Changes to a nanobody against a tetratricopeptide repeat protein

Target, a tetratricopeptide repeat protein from Enterobacterales (possibly a single domain): SWIDQGVNLDEGMKMIRRAVDQRPDDGYIVDSLGWAYYRIGNFEEATKHLERAIDLKPEDPTINDHLGDAYWRVGRKLEARFQ

Starting nanobody, numbered sequentially along its chain: QVQLVESGGGLVQAGGSLRLSCAASGNLFSIRLMGWYRQTPGSQRELVATINAVGFRPAGNTNYVDSVKGRFTISGDNAKNTVYLQMSSLKPEDTAVYYCNLRAKASPDAPAEDYWGQGTQVTVSS

In silico complex, binder last:
């Protein structure tokens, strides 16, 4: 999606959030919101939304890939907290 | 109550192999992720490997820390609610307590939460 290009992230986030508000059970739209959070480094919010997306589309390979990436990043943050 | 029990640790010579197991029990609705961490005395706990799973089936989405790539393999067994870490070409640097981590939902309406095992010691002698 255009958000993966890193341009106009604030406007992209607003558009995606509006789309989710209008179609909250669309797994691909919810995936887009989770991935947008991932791209800005908010891995906790990314995980929350991507887990919602996979609940809606359980075997989607793109959503599963996005979720795996987010989980890995959250796990790297947990390393720091166990210190 | 979800319980995770690690097993398969022990003493092994460098170059050897071990297979760690982590069996999950209790009320679980769905499993999202299994992972392995390790920790040595005086160091912080290190993430070793993760696998995205639907009921512990290997989903093909695995990740490894660079120091174990090509030597360790994470996998799962859906029928036993168990995840494995196959460790090969072991080095003294792999000596650590290994902890299993599970991210799962206890019910359809509950958010996913993290669960931890008590750890199993792996000791690699030179």
């Amino acid at each position: 999606s255009w958000i993966d290009q890193g341009v106009n992230l604030d406007e992209g986030m607003k558009m995606i959030r509006r789309a989710v508000d209008q179609r909250p059970d669309d797994g691909y739209i919810v995936d887009s919101l989770g991935w947008a959070y991932y791209r800005i480094g908010n891995f906790e919010e990314a995980t929350k939304h991507l887990e919602r997306a996979i609940d809606l589309k359980p075997e989607d390979p793109t959503i599963n890939d996005h979720l795996g990436d987010a989980y890995w990043r959250v796990g790297r943050k947990l390393e720091a907290r166990f210190q | 109550q979800v319980q995770l029990v690690e097993s398969g640790g022990g003493l092994v010579q460098a170059g050897g192999s071990l297979r760690l197991s982590c069996a999950a029990s209790g009320n679980l609705f769905s499993i999202r992720l299994m992972g392995w961490y390790r920790q040595t005395p005086g160091s912080q706990r290190e993430l070793v490997a993760t696998i995205n799973a639907v009921g512990f089936r290997p989903a093909g989405n695995t990740n490894y820390v660079d120091s174990v790539k090509g030597r360790f393999t994470i996998s799962g067994d859906n029928a036993k609610n168990t995840v494995y870490l196959q460790m090969s070409s072991l080095k003294p640097e792999d000596t650590a307590v290994y902890y299993c981590n599970l991210r799962a939902k206890a019910s359809p309406d509950a958010p996913a939460e993290d669960y931890w095992g008590q750890g199993t010691q792996v000791t690699v002698s030179s």

All structures and binding outcomes here are predictions, and none has been measured.

Variant 1. Swap in R103K and the nanobody ends up a weaker predicted binder. In CDR3, R103 forms a salt bridge with target E51 and rests against target Y71. Lysine keeps the charge, yet yields no reliable pose, suggesting that arginine's broad, flat guanidinium group matters too. The starting design stays.

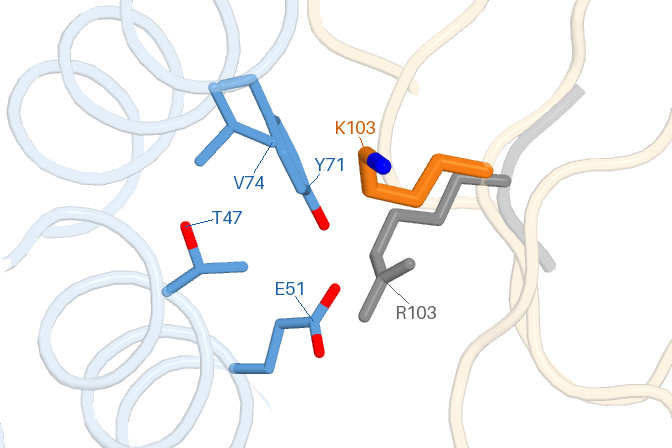
R103K laid onto the earlier pose near target E51 and Y71, with the old side chain gray, the new one orange and target residues blue. Here and below, any dashes link polar atoms that lie close in one sampled model; the description keeps to bonds found in a majority of the models.

Variant 2. For R32I with K105R, predicted binding worsens sharply. R32 in CDR1 and K105 in CDR3 both pair with target D55, and R32 also lies against target I54 and Y71. Isoleucine cannot form that salt bridge, but the variant has no dependable pose and the two effects cannot be separated. Neither change is kept.

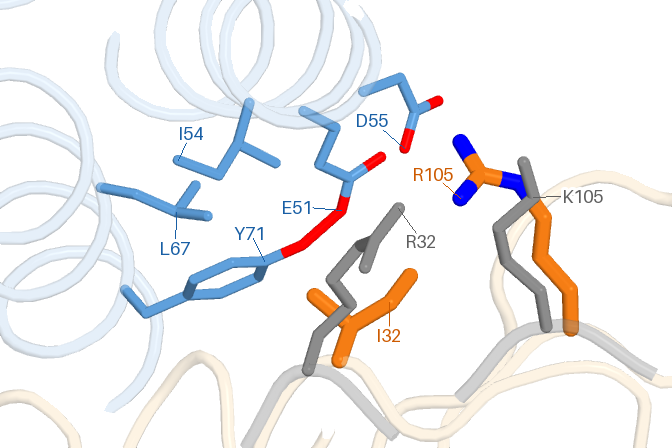
R32I and K105R with target I54, D55 and Y71.

Variant 3. R32K and G55K together raise predicted affinity. K32 retains the salt bridge to target D55 and the contact with Y71, giving up I54, while position 55 in CDR2 makes no lasting contact as either glycine or lysine. Elsewhere, binder Q44 reaches target E79 and binder F56 reaches target P58. These additions may help, though neither change can be credited alone. Both carry forward into the best design so far.

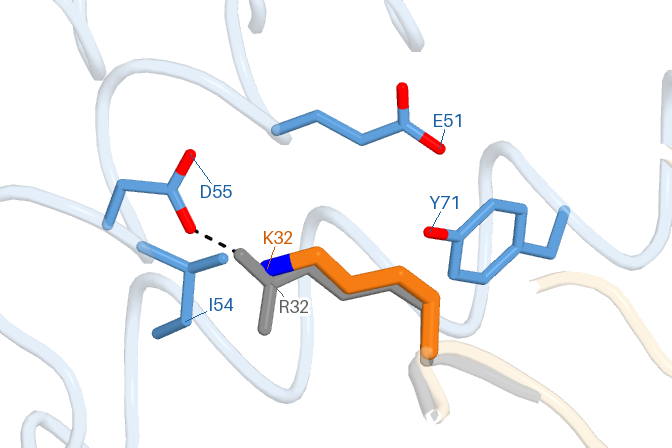
R32K with target I54, D55 and Y71.

Variant 4. If A53I and R103H are made, the binder is expected to bind worse. Isoleucine loses the contact that CDR2's A53 makes with target N64. Histidine still meets target Y71 but, being shorter and mostly neutral, forms no salt bridge with E51. Binder K105 also lets go of target D55, and a new hydrogen bond from binder N52 to target N64 evidently does not compensate. The pair is dropped.

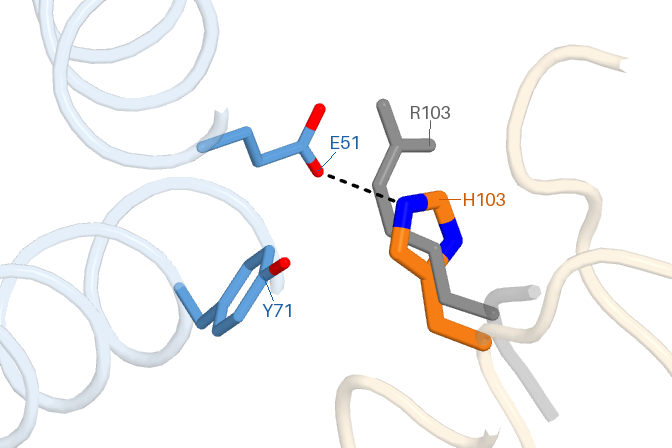
R103H with target E51 and Y71.

Variant 5. With K32M and N52G, the binder engages the target far less readily in the model. Methionine touches target E51 and Y71 but has no charge for D55. Glycine removes the CDR2 side chain that hydrogen-bonds to the backbone of target N64 and leans on Y71. Either polar loss could outweigh the contact gained between binder N61 and target D65. Both changes are discarded.

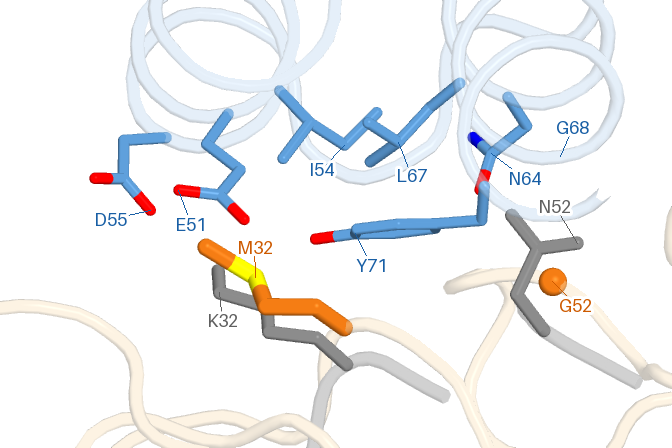
K32M and N52G with target E51, D55, N64 and Y71.

Variant 6. Swap in T50V and A112I and the predicted binder is much weaker, with no trustworthy pose. T50 in CDR2 sits against target W72, and valine keeps its shape without its hydroxyl. A112 in CDR3 only grazes target E51, so isoleucine would put hydrophobic bulk near an acid. Which matters more is unresolved, and neither is retained.

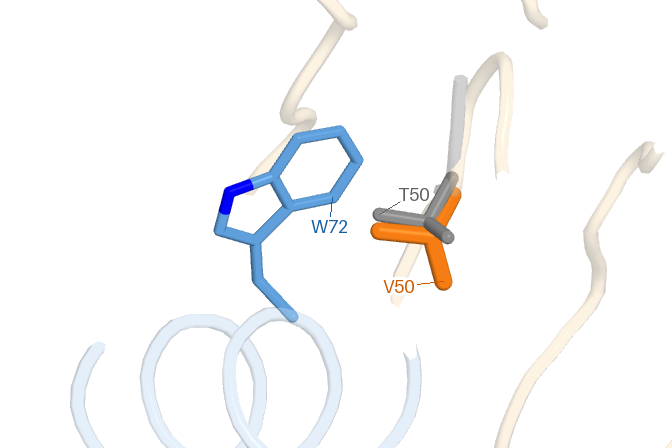
T50V with target W72.

Variant 7. For R103D, computed binding falls steeply. The salt bridge to target E51 and the contact with Y71 vanish as the nanobody takes a different pose, where D103 hydrogen-bonds to target Y38 and pairs with target R73. Repulsion from E51 plausibly disfavors the original arrangement. R103 stays.

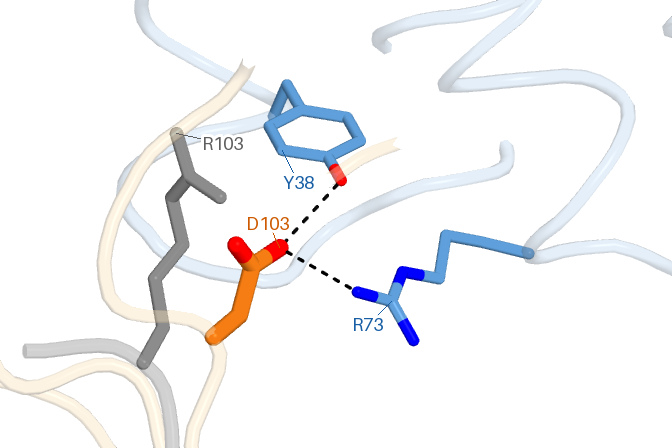
R103D with target Y38 and R73, the old binder laid onto the new pose.

Variant 8. F56I with R103L lowers predicted affinity. In CDR2, isoleucine trades phenylalanine's contacts with target P58 and E59 for one with N64. Leucine still touches target Y71 but cannot pair with E51. Binder K32 and K105 both lose target D55, and binder A53 leaves target N64. Binder N52, V54 and N61 gain contacts, which seem a poor exchange for the salt bridges. Neither change is kept.

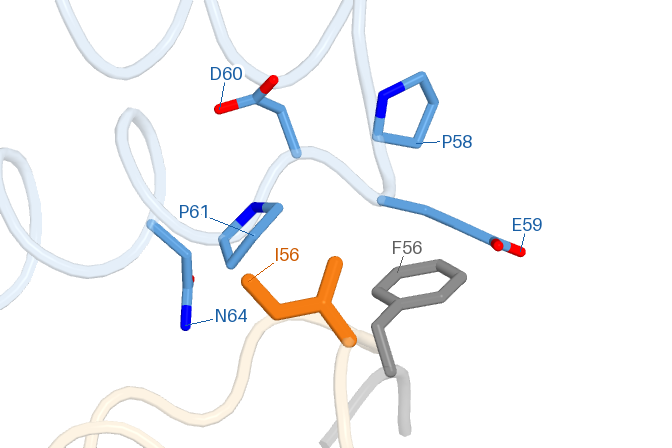
F56I with target P58, E59 and N64.

Variant 9. If R103P is made, the binder is expected to bind far worse. Proline has neither the charge for target E51 nor arginine's reach toward Y71, and it may also distort CDR3. No convincing pose emerges, and the change is set aside.

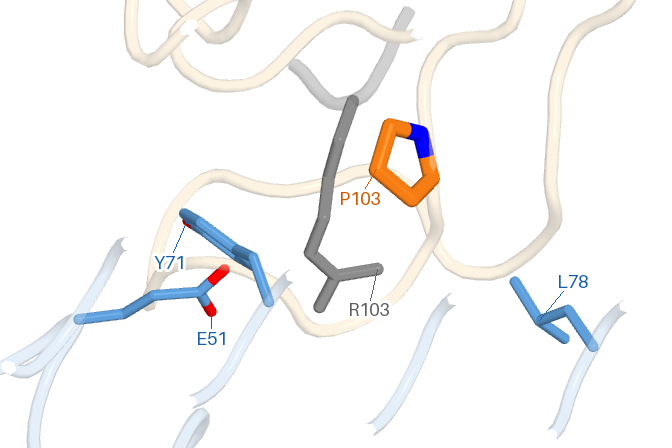
R103P laid onto the earlier pose near target E51 and Y71.

Variant 10. With K32T, modelled binding comes much less readily. Threonine touches and hydrogen-bonds to target Y71, but the salt bridge to D55 is gone. Binder A53 and F56 also lose their contacts with target N64, P58 and E59. This single change suggests that a long, positive side chain here helps seat CDR2 as well. K32 stays.

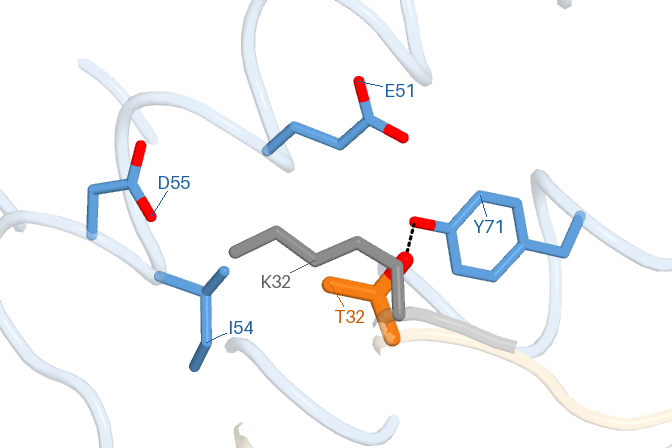
K32T with target D55 and Y71.

Variant 11. Swap in N52D and the result is a far weaker predicted binder whose placement is uncertain. N52 hydrogen-bonds to the backbone of target N64 and lies against Y71. Aspartate is similar in size, but it lacks the amide hydrogen-bond donor and brings negative charge to an acidic surface, either of which could explain the drop. N52 stays.

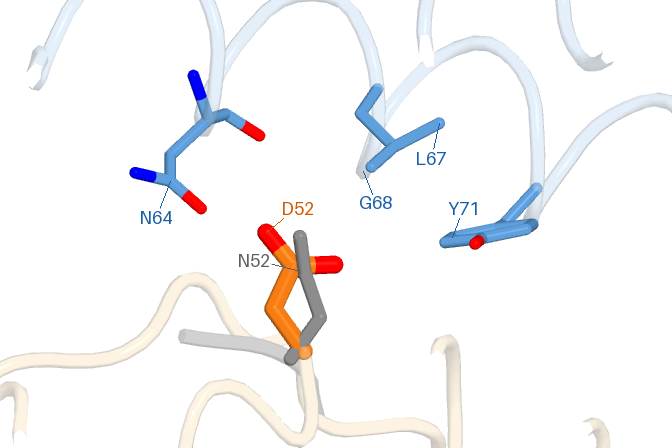
N52D laid onto the earlier pose near target N64 and Y71.

Variant 12. For T50S, predicted binding deteriorates greatly and no pose is well supported. Serine keeps the hydroxyl but lacks the methyl group, which may be what fits against target W72. Valine also fared badly, though alongside another change, so threonine remains the only supported choice and is retained.

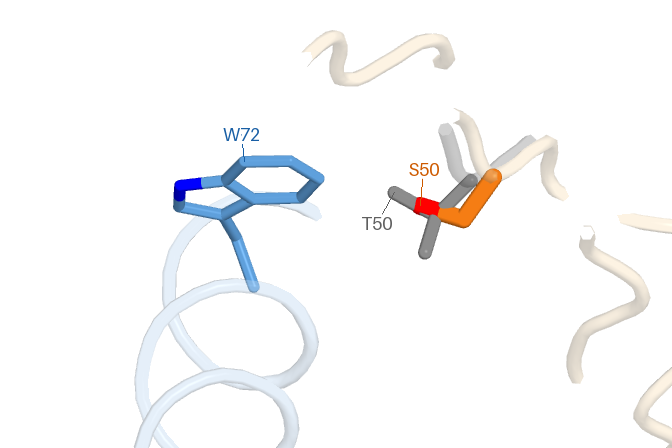
T50S laid onto the earlier pose near target W72.

Variant 13. R103V cuts computed affinity severely, leaving the pose undetermined. Short, branched and uncharged, valine cannot replace the salt bridge to target E51 and probably covers less of Y71. The change is dropped.

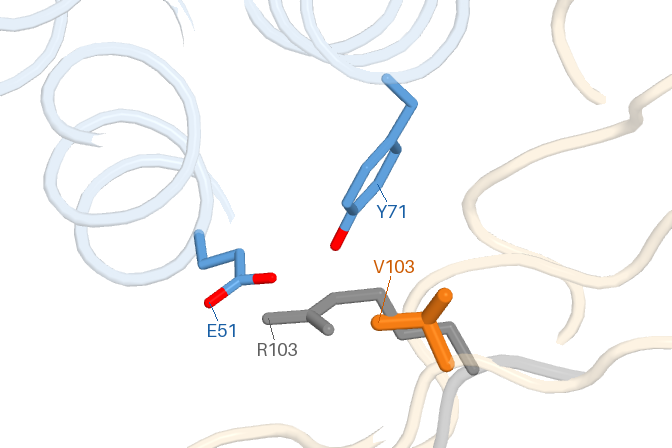
R103V with target E51 and Y71.

Variant 14. If L33G and A53T are made, the binder is expected to bind much worse. Glycine removes the CDR1 side chain that rests on target Y71, while threonine adds a branch where alanine meets target N64. With no credible pose, the loss cannot be assigned to either, and neither goes forward.

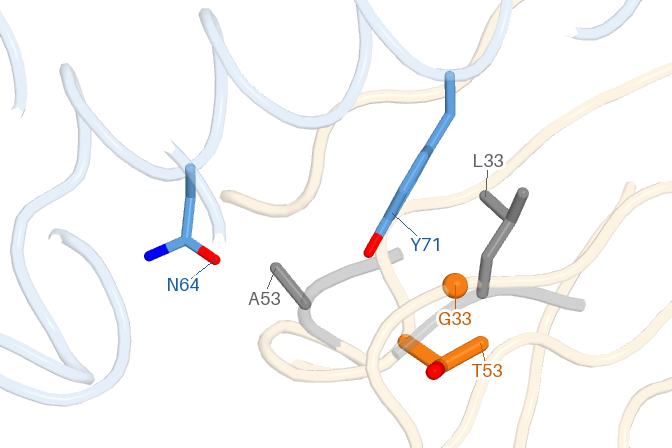
L33G and A53T with target Y71 and N64.

Variant 15. With D114F, the binder is predicted to engage the target more readily. D114 in CDR3 has no stable contact, whereas phenylalanine settles against target V74 and L78, likely burying a hydrophobic patch on the helices. Binder Y37 gains target G75 and E79, and binder N52 adds a hydrogen bond to target N64. The gain comes despite lost links from binder A53, R57 and K105 to target N64, D65 and D55, respectively. D114F joins the best design so far.

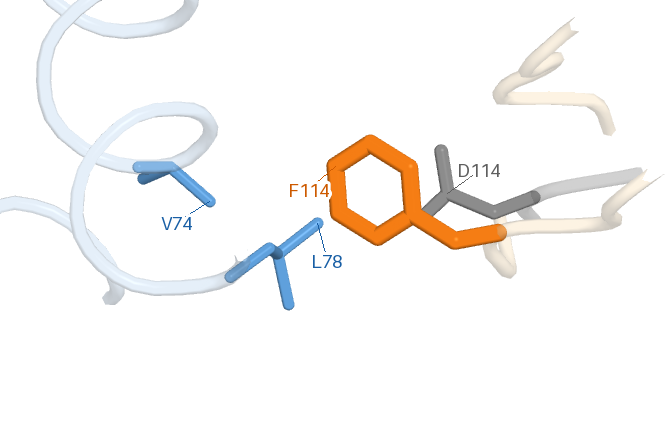
D114F with target V74 and L78.

Variant 16. Swap in R57L and predicted binding is about the same as for the best design so far. R57 in CDR2 only brushes target E59, and leucine makes no persistent contact, so this position appears to contribute little. R57 stays.

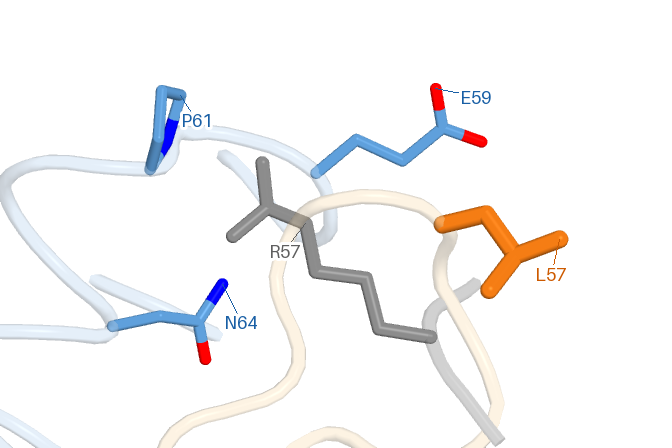
R57L with target E59, P61 and N64.

Variant 17. For K32R with L33G, modelled binding worsens. Arginine preserves the salt bridge to target D55 and adds contact with Y71, but glycine scarcely reaches the Y71 ring that leucine leans on. Binder V65 also loses target W72. The missing leucine is the likelier cause, although it is not tested alone. Both changes are dropped.

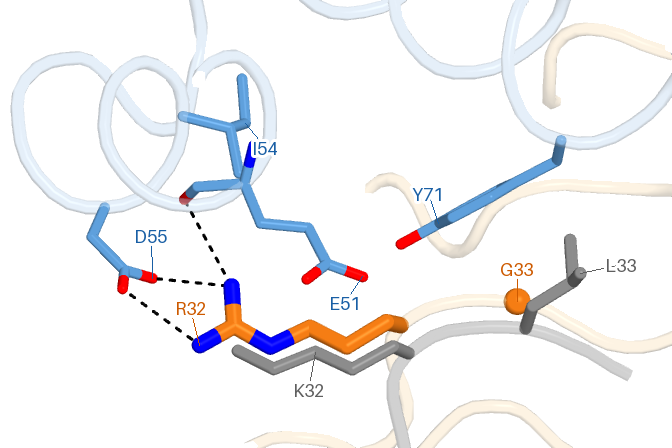
K32R and L33G with target D55 and Y71.

Variant 18. R103Y and A112D together lower predicted affinity greatly. Tyrosine lies against target Y71 and V74 but forfeits the salt bridge to E51, and D112 loses alanine's glancing contact with that acid. Binder K32 switches from target D55 to E51, while binder Y37 and Q44 lose target G75 and E79, respectively. One lysine apparently cannot stand in for both charged pairs. Neither change is kept.

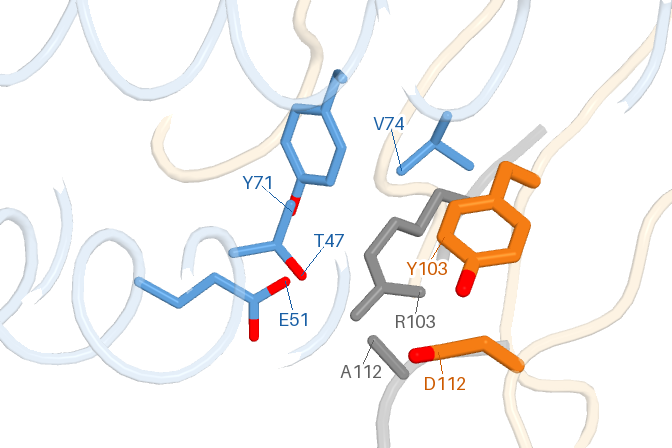
R103Y and A112D with target E51, Y71 and V74.

The best design overall is variant 15, which carries R32K, G55K and D114F. It is predicted to bind far better than the start, and its modelled interface is confident.

Final sequence: QVQLVESGGGLVQAGGSLRLSCAASGNLFSIKLMGWYRQTPGSQRELVATINAVKFRPAGNTNYVDSVKGRFTISGDNAKNTVYLQMSSLKPEDTAVYYCNLRAKASPDAPAEFYWGQGTQVTVSS

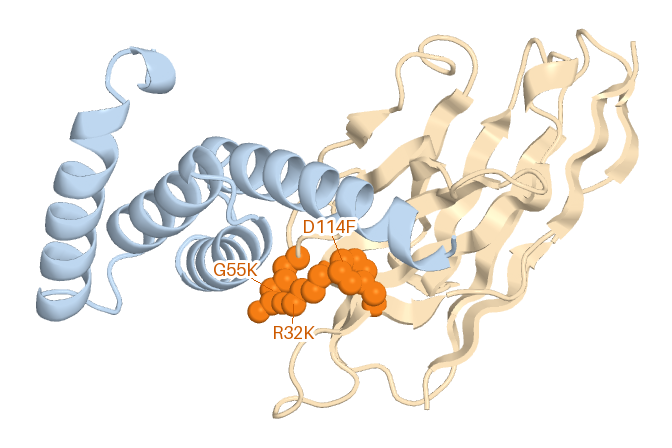
The whole final complex, with the target pale blue, the binder pale orange and side chains that differ from the start as orange spheres.

The predictions favor a binder that meets this target's helical acids with long, positive side chains: arginine at 103 for target E51, and lysine or arginine at 32 for target D55. They favor L33 against target Y71, T50 against target W72, a neutral amide at 52 for target N64, and phenylalanine at 114 over target V74 and L78. The nanobody framework completes the modelled interface, with Y37, Q39, Q44, R45, L47, N63, V65 and W116 spread along the target from W72 to F82, though none of these is varied. Position 57 tolerates leucine, and the K105 salt bridge appears dispensable once F114 is present. The predictions argue against replacing R103, even with lysine, removing the charge at 32, shrinking T50 or L33, or placing an acid at 52.